Researcher: The target is the hydrogenase-2 assembly chaperone from Providencia: MSDDIKGYEANPRPLVEAAFQRVVEQSMHDLSFLHPTMPVYASDFVLFEHQWVGVVITPWMLSAVILPGPEQYWQRRSVGDKLGLILPYGEMTYTVGELEGLTQYLACSLMSPLDKGLSIEQGIHLVDDCRRILLSLPVSDPNIPQSPARRALFARHLKGA

The starting nanobody, numbered sequentially along its chain, is: EVQLVESGGGLVQAGGSLRLSCAASGRTFSIYGMGWFRQAPGKERTFVARISWSGDYTYYADSVKGRFTISRDNAKNTVYLQMNSLKPEDTAIYYCAASSLPLLGGGFDYWGQGTQVTVSS

Computed backbone of the complex, before any changes:
């Protein structure tokens, strides 16, 4: 029990943003691969099967993030461990991560590095759209993406094949 | 910690039915993905069925599809395996398992002691 990770009672969006902002400030600055203007921004987090599910964008990546839900306890895992998880969109591989100010979380990289041509507004819309798509059924023809968000998720899925 | 206790096993004639139960106890006992496995004599333990926390998502081994139904009652922290049209090949020790990740996928962290099911021809 003391080794278990207790989940979040309240929506963790502000904690996710704060944790990744600390990474920007402490270690991820002045690097050539970084998007020059993209801020840290998280989608709204929603509960799915009692887990918090959201998407975050940072200057270096776009990622799905899963955190433990209210009253839930996760068994602690080794950072870097990989898990195949099935959301409504489909099966994707998630990696165990840990940052100051958060419990362990599960992350799936959707875009890394970021397209430097993305505007901040486009990035914010992409984040919100990807969160919705992860919890939606896939398109009937996965080879014909209908939006930039579906294209990003579709490309990630195809690369895993 | 989670403790899992199976019940409902026994002897049944081919074509008959049994309902297995698995009571889970522990702190937040209603927030687990659950599954059933079985081990026939002299064979390795194999997957039977699994169910997500809400009960909305289920997955079955091909050998039991259409005959077995997994379900759960979160108010009672209990998962069930309804086994219909039983065959001698279903004879095994049946194990309940729980995952700390309530989604489908991932591994199972907790296991019960098992309950014997014997199907006579």
């Amino acid at each position: 029990m003391s080794d278990d990770i207790k989940g979040y009672e309240a929506n963790p969006r502000p904690l996710v943003e704060a944790a990744f902002q600390r990474v920007v400030e402490q270690s991820m600055h002045d690097l050539s691969f970084l998007h020059p203007t993209m801020p840290v921004y998280a989608s709204d987090f929603v509960l799915f099967e009692h887990q918090w599910v959201g998407v975050v964008i940072t200057p270096w990546m776009l990622s799905a993030v899963i955190l433990p839900g209210p009253e839930q306890y996760w068994q602690r895992r080794s950072v870097g461990d990989k898990l195949g998880l099935i959301l409504p969109y489909g099966e994707m591989t998630y990696t165990v991560g840990e940052l100051e100010g958060l419990t362990q979380y599960l992350a799936c990289s959707l875009m890394s590095p970021l397209d430097k041509g993305l505007s901040i507004e486009q990035g914010i819309h992409l984040v919100d759209d990807c969160r919705r798509i992860l919890l939606s059924l896939p398109v009937s023809d996965p080879n014909i993406p209908q939006s930039p968000a579906r294209r990003a998720l579709f490309a990630r899925h195809l690369k895993g094949a | 910690e989670v403790q899992l206790v199976e019940s409902g096993g026994g002897l049944v004639q081919a074509g008959g039915s049994l309902r297995l139960s698995c009571a889970a106890s522990g702190r937040t006992f209603s927030i687990y993905g659950m599954g059933w496995f079985r081990q026939a004599p002299g064979k390795e333990r194999t997957f039977v069925a699994r169910i997500s926390w809400s009960g909305d998502y289920t997955y079955y081994a091909d050998s039991v599809k259409g005959r077995f139904t997994i379900s759960r009652d979160n108010a009672k922290n209990t998962v069930y395996l309804q086994m219909n049209s039983l065959k001698p090949e279903d004879t095994a020790i049946y194990y309940c398992a729980a995952s700390s990740l309530p989604l489908l996928g991932g591994g199972f962290d907790y296991w019960g002691q098992g309950t014997q099911v014997t199907v006579s021809s």

Modeller: Every structure and every effect on binding here is a computed prediction, not a measurement.

Researcher: What does Ser52Asn/Leu101Tyr do to the nanobody?

Modeller: It is predicted to weaken binding greatly. In the baseline, Ser52 in CDR2 hydrogen-bonds to the target's Glu49, and Leu101 in CDR3 rests against the target's Trp74 and Arg77. Both new side chains are larger and may fit badly, but the candidate has no reliable pose to show this.

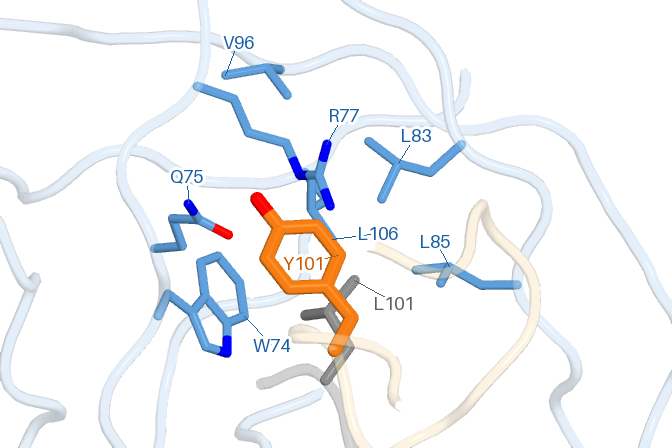
Leu101Tyr near target Trp74 and Arg77, with the old side chain gray, the new one orange and target residues blue. Here and below, any dashes link polar atoms that lie close in one sampled model; the description keeps to bonds found in a majority of the models.

Researcher: How does Ser100Val/Asp109Ser fare?

Modeller: It is a much poorer predicted binder, with an uncertain pose. Both positions in CDR3 face one target loop: Ser100 touches Trp74 and hydrogen-bonds with Gln72 and the backbone of Gln75, while Asp109 lies against Gln75. Valine has no side-chain group for hydrogen bonding, which may matter, though the charge lost at 109 could too.

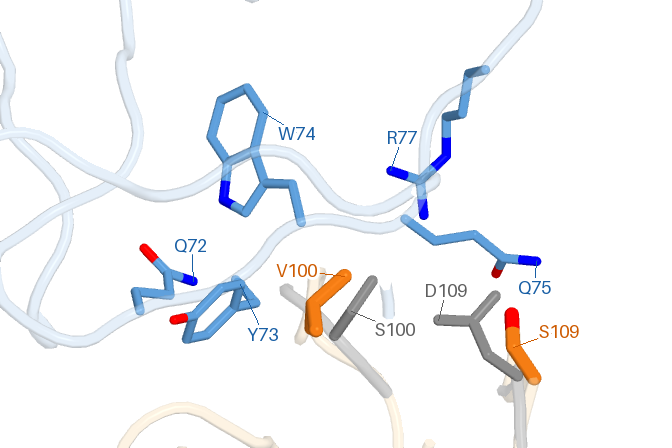
Ser100Val/Asp109Ser overlaid on the baseline pose, beside target Gln72, Trp74 and Gln75.

Researcher: And Leu103Tyr/Gly106Ser?

Modeller: This pair is predicted to weaken binding. Leu103 in CDR3 nestles among the target's Phe48, Glu49, Gln51 and Leu87, and Gly106 makes a backbone hydrogen bond with Gly84 on a target strand. Tyrosine may be too bulky for the leucine's place, although no dependable pose confirms it.

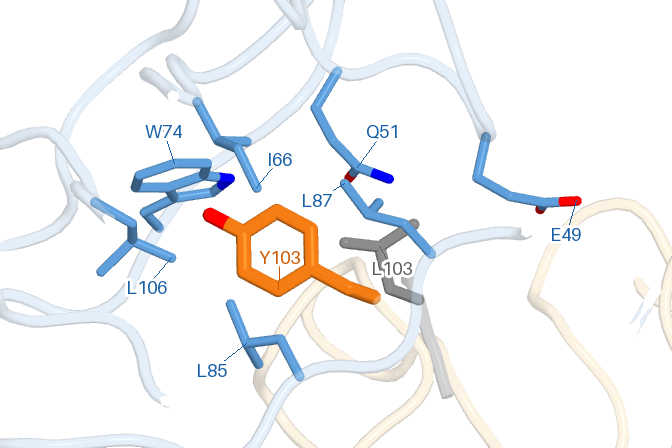
Leu103Tyr among target Glu49, Gln51 and Leu87.

Researcher: What about Leu104Arg/Asp109Leu?

Modeller: That gives a poorer predicted binder, which cannot be placed with confidence. Leu104 in CDR3 pairs its backbone with the target's Ile86 and leans on that residue. Arginine brings charge to this greasy contact, while leucine at 109 removes charge beside the target's polar Gln75. Either could be a mismatch.

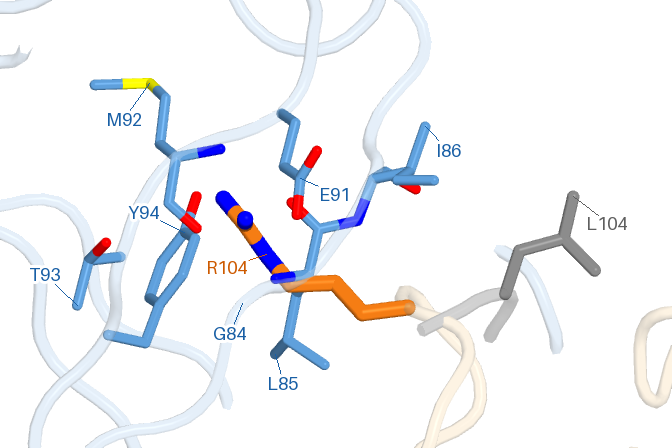
Leu104Arg overlaid on the baseline pose, near target Leu85, Ile86 and Glu91.

Researcher: Where does Thr28Val/Leu101Glu land?

Modeller: Binding is predicted to weaken, and the pose is unresolved. Thr28 in CDR1 only grazes the target's Glu71, so I suspect position 101 more. Glutamate might seem a partner for the target's Arg77, but it gives up leucine's hydrophobic surface against the neighbouring Trp74.

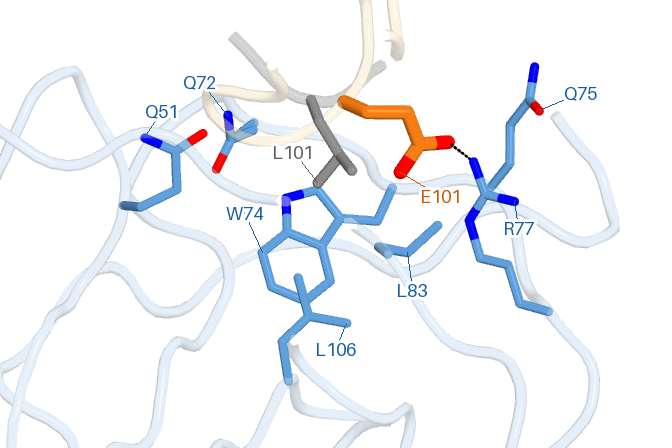
Leu101Glu near target Trp74, Gln75 and Arg77.

Researcher: What happens with Ser54Tyr/Gly106Asp?

Modeller: The candidate is a far poorer predicted binder. Ser54 in CDR2 holds the target's Glu49 through both backbone and side chain, a short reach that tyrosine probably cannot copy. Aspartate also adds negative charge where Gly106 meets the target strand at Gly84. Without a trustworthy pose, the blame stays shared.

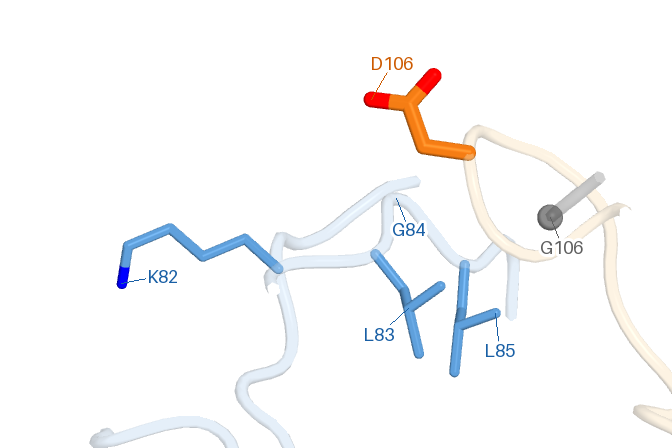
Gly106Asp beside target Lys82, Leu83 and Gly84.

Researcher: How about Tyr57Arg/Leu104Trp?

Modeller: These replacements are predicted to weaken binding, and leave the docking unclear. Tyr57 in CDR2 lies against the target's Phe48 and Glu49. Arginine could attract the glutamate but loses the aromatic ring, and tryptophan may crowd the backbone pairing between position 104 and the target's Ile86.

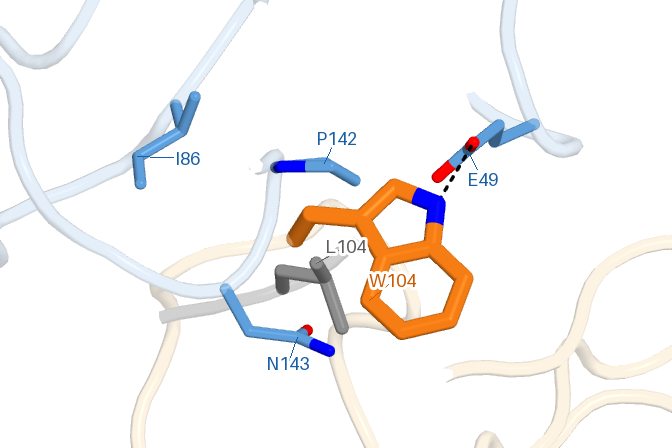
Leu104Trp near target Glu49 and Ile86.

Researcher: What is the prediction for Ser52Asp/Ser54Asn?

Modeller: It is a much poorer predicted binder, with no convincing pose. Both serines hydrogen-bond to the target's Glu49. Aspartate would set one negative charge against another, and asparagine, though still a donor, is longer than serine. I infer that this glutamate suits small hydroxyl groups.

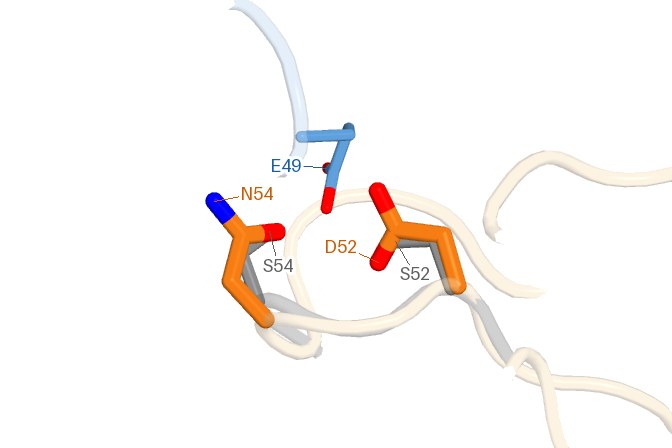
Ser52Asp/Ser54Asn overlaid on the baseline pose, around target Glu49.

Researcher: And Ile31Leu/Asp109Asn?

Modeller: Binding is predicted to weaken sharply. Ile31 in CDR1 touches the target's His50, Glu71 and Gln72, and leucine moves its branch point outward. Asparagine keeps the shape of Asp109 beside the target's Gln75 but drops the charge. The new pose is uncertain, and the old contacts do not explain so large a loss.

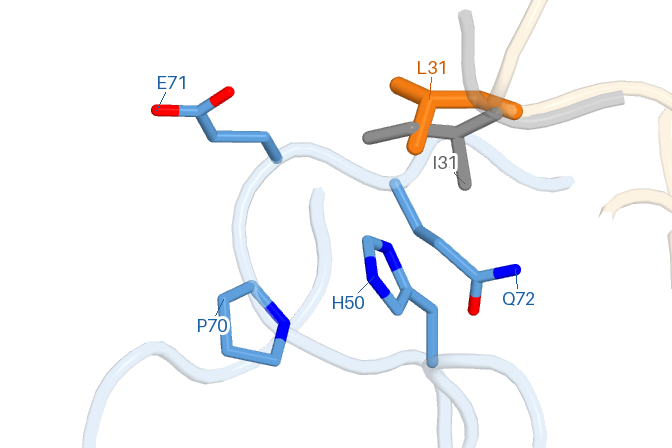
Ile31Leu beside target His50, Glu71 and Gln72.

Researcher: What comes of Ser54Asn/Leu103Ala?

Modeller: This is a far poorer predicted binder, lacking a reliable pose. Alanine would leave mostly empty the space that Leu103 fills by the target's Phe48 and Leu87. However, asparagine at 54, next to the target's Glu49, has now featured in two large losses, so the cavity may be only part of the cause.

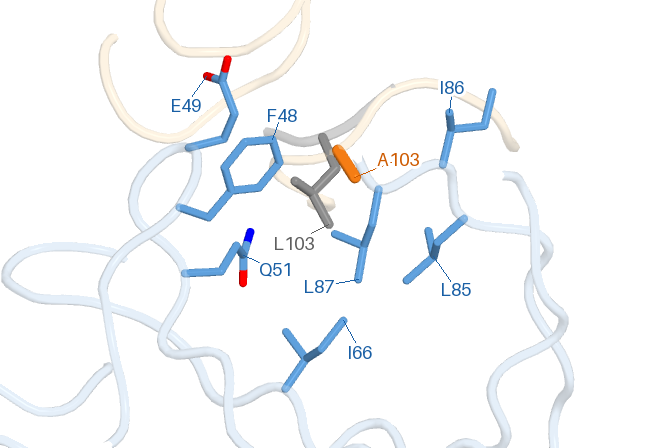
Leu103Ala overlaid on the baseline pose, among target Phe48, Gln51 and Leu87.

Researcher: How does Ser100Asp/Leu104Ile do?

Modeller: It is a better predicted binder and becomes the baseline. Asp100 keeps serine's contacts with the target's Gln72, Trp74 and Gln75, and Ile104 keeps both the backbone pairing and the packing with the target's Ile86. Unchanged contacts do not explain the gain. Aspartate may suit the nearby target Arg77, and isoleucine generally favors strand geometry, but neither replacement is tested alone.

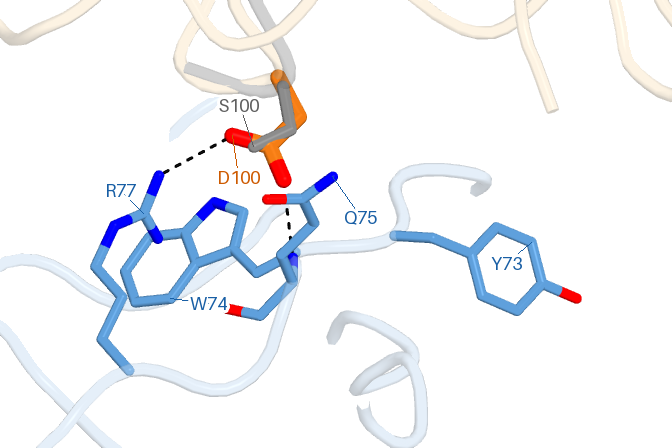
Ser100Asp beside target Trp74, Gln75 and Arg77.

Researcher: On that baseline, what does Tyr59Phe/Leu101Glu do?

Modeller: It is predicted to weaken binding severely, leaving no settled pose. Tyr59 in CDR2 rests on the target's Ile86, and phenylalanine removes only its hydroxyl. Leu101 now contacts the target's Leu106 as well as Trp74 and Arg77. Placing a charge in that largely hydrophobic patch seems the likelier problem, consistent with the earlier glutamate candidate.

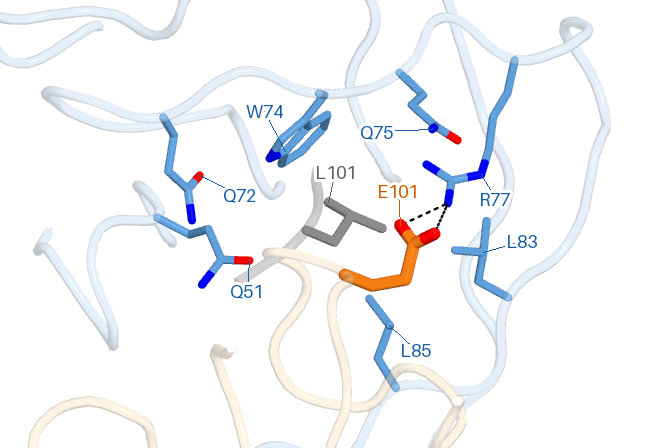
Leu101Glu near target Trp74, Arg77 and Leu85.

Researcher: What about Ile31Thr/Tyr110Ser?

Modeller: The pair is predicted to strengthen binding and is carried forward. Thr31 touches the target's His50 as isoleucine did, while Ser110 gives up tyrosine's hydrogen bond to the target's Gln75.

The contacts also shift elsewhere. Backbone pairing with the target's Ile86 passes from Ile104 to Leu103, which leaves the target's Gln51, and Gly106 loses its bond to the target's Gly84. The nanobody's Arg50 and Leu101 gain packing on the target's Ile86 and Leu85, respectively. This reseating may account for the gain, though its trigger is unclear.

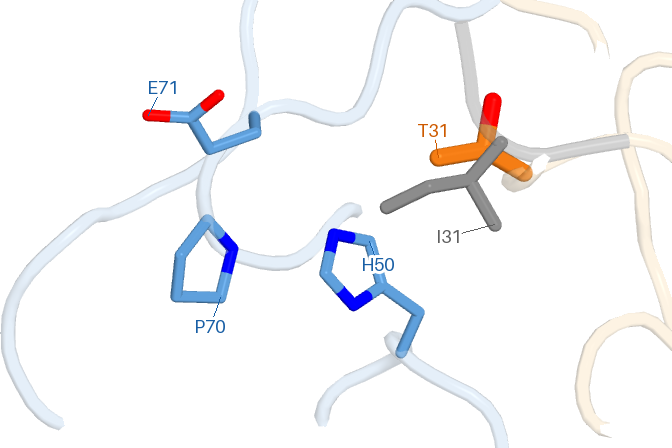
Ile31Thr near target His50, Pro70 and Glu71.

Researcher: And Gly106Arg/Ser110Tyr?

Modeller: This candidate is a better predicted binder, so it is the new baseline. Gly106 hardly reached the target's Gly84, whereas Arg106 lies against it and pairs with its backbone. The arginine also forms a salt bridge with the target's Glu91 and a hydrogen bond to its Thr93. Elsewhere, the nanobody's Arg50 gains a hydrogen bond to the backbone of target Ile86, and Leu103 packs against target Leu87.

The restored Tyr110 only brushes the target's Gln75, so arginine is the likelier contributor. Its length and positive charge offer something that serine and aspartate could not.

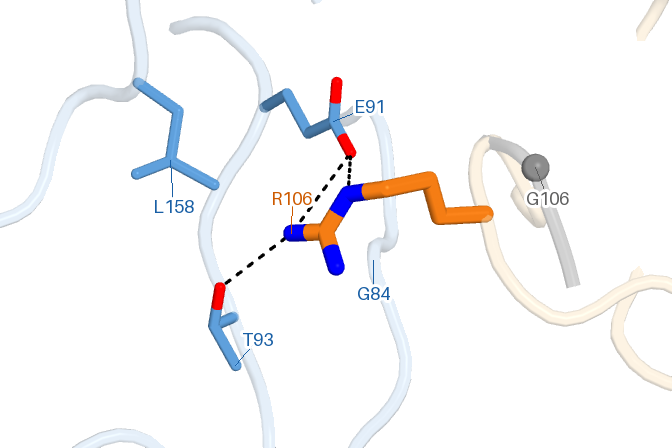
Gly106Arg with target Gly84, Glu91 and Thr93.

Researcher: What follows from Thr31Leu/Asp100Ala?

Modeller: Binding is predicted to weaken greatly, and the pose becomes doubtful. In this baseline, Asp100 has a salt bridge with the target's Arg77 in addition to its earlier contacts, and alanine cannot supply that. Leucine also replaces the smaller threonine against the target's His50, so both changes may contribute.

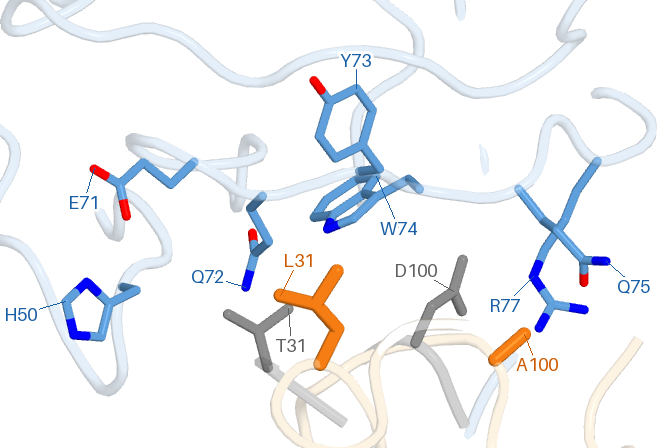
Thr31Leu/Asp100Ala near target His50, Trp74, Gln75 and Arg77.

Researcher: How does Thr31Ile/Asp100Pro compare?

Modeller: It is a much poorer predicted binder, with no firm pose. Isoleucine sat against the target's His50 in earlier baselines, which points suspicion at proline. That residue lacks both the charge to pair with the target's Arg77 and a backbone NH, and it constrains the shape of CDR3.

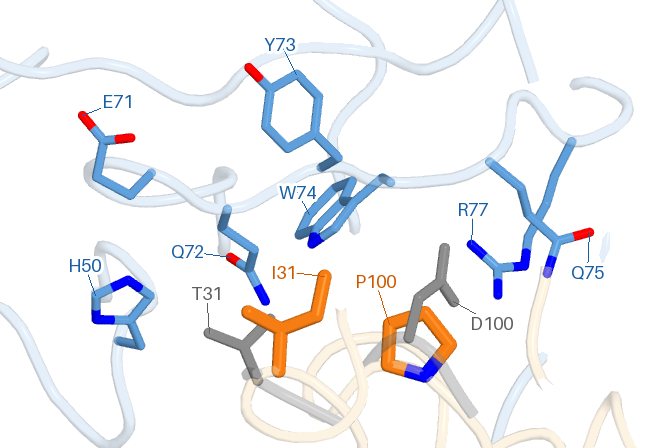
Thr31Ile/Asp100Pro overlaid on the baseline pose, near target His50, Gln72 and Arg77.

Researcher: What does Arg50Tyr/Ser52Leu do?

Modeller: It is predicted to weaken binding substantially. Tyr50 still rests on the target's Ile86 but loses arginine's hydrogen bond to that backbone. Leu52 touches the target's Phe48 and Glu49 but cannot make serine's hydrogen bond to the glutamate. Meanwhile, Leu103 regains the target's Gln51 and Leu101 loses its Leu85 contact. The added packing apparently does not repay the lost polar bonds.

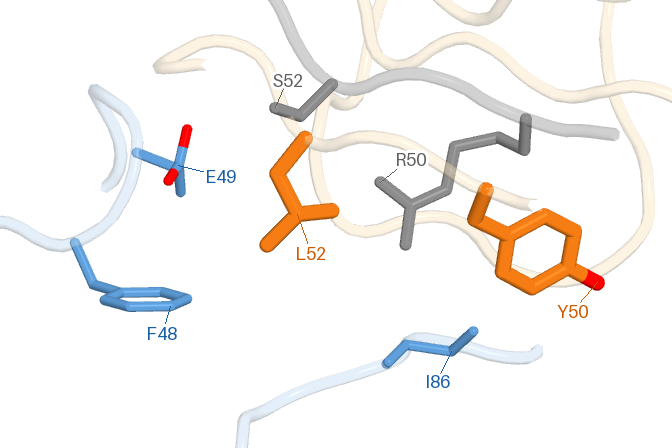
Arg50Tyr/Ser52Leu with target Phe48, Glu49 and Ile86.

Researcher: And Thr31Leu/Leu103Tyr?

Modeller: The result is a far poorer predicted binder. Leu31 has no lasting contact where threonine met the target's His50. Tyr103 touches the target's Phe48 and Ile86, but loses leucine's backbone pairing with Ile86 and its packing on Glu49 and Leu87. The nanobody's Arg50, Leu101 and Ile104 each lose a contact too, suggesting that the larger ring unseats CDR3, although Leu31 may share responsibility.

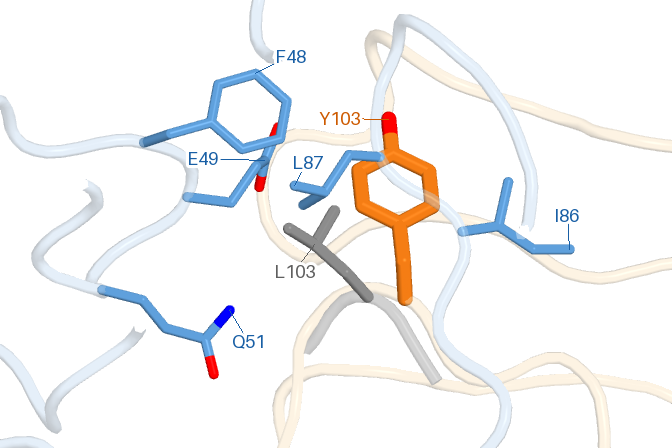
Leu103Tyr among target Phe48, Glu49, Ile86 and Leu87.

Researcher: Which design is best overall?

Modeller: The one carrying Ile31Thr/Ser100Asp/Leu104Ile/Gly106Arg. It is a far better predicted binder than the start, though its modelled interface is only moderately confident.

Its sequence is: EVQLVESGGGLVQAGGSLRLSCAASGRTFSTYGMGWFRQAPGKERTFVARISWSGDYTYYADSVKGRFTISRDNAKNTVYLQMNSLKPEDTAIYYCAASDLPLIGRGFDYWGQGTQVTVSS

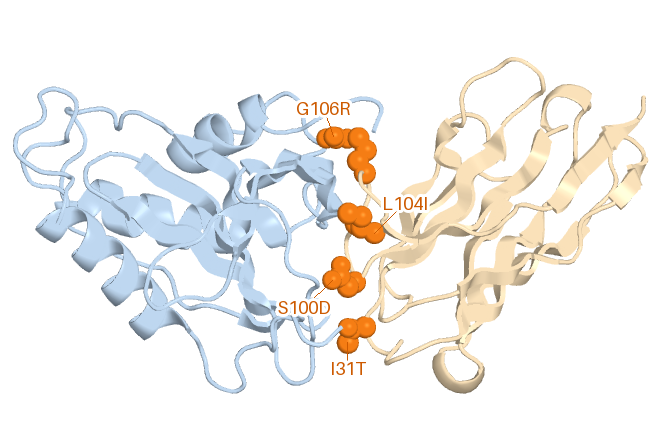
The whole final complex, with the target pale blue, the nanobody pale orange and side chains that differ from the start as orange spheres.

Researcher: What does this target want from a binder?

Modeller: The predictions favor a CDR3 that pairs its backbone with the target strand at Gly84 and Ile86, using positions 103, 105 and 106. They favor aliphatic side chains along it: Leu101 against target Trp74 and Leu85, Leu103 against Phe48 and Leu87, and Ile104 against Leu83. Complementary charges flank these, with the nanobody's Asp100 and Asp109 meeting target Arg77, and its Arg106 meeting target Glu91.

In CDR2, they favor small serines at 52 and 54 to hold target Glu49, aromatic Trp53 and Tyr57 alongside, and Arg50 reaching the backbone of target Ile86. In CDR1, threonine at 31 suits target His50.

Because replacements come in pairs, the cautions are inferences. The predictions disfavor larger or acidic residues at 52 and 54, nonpolar residues at 100, tyrosine or glutamate at 101, tyrosine or alanine at 103, arginine or tryptophan at 104, leucine at 31, and removing the charge at 109.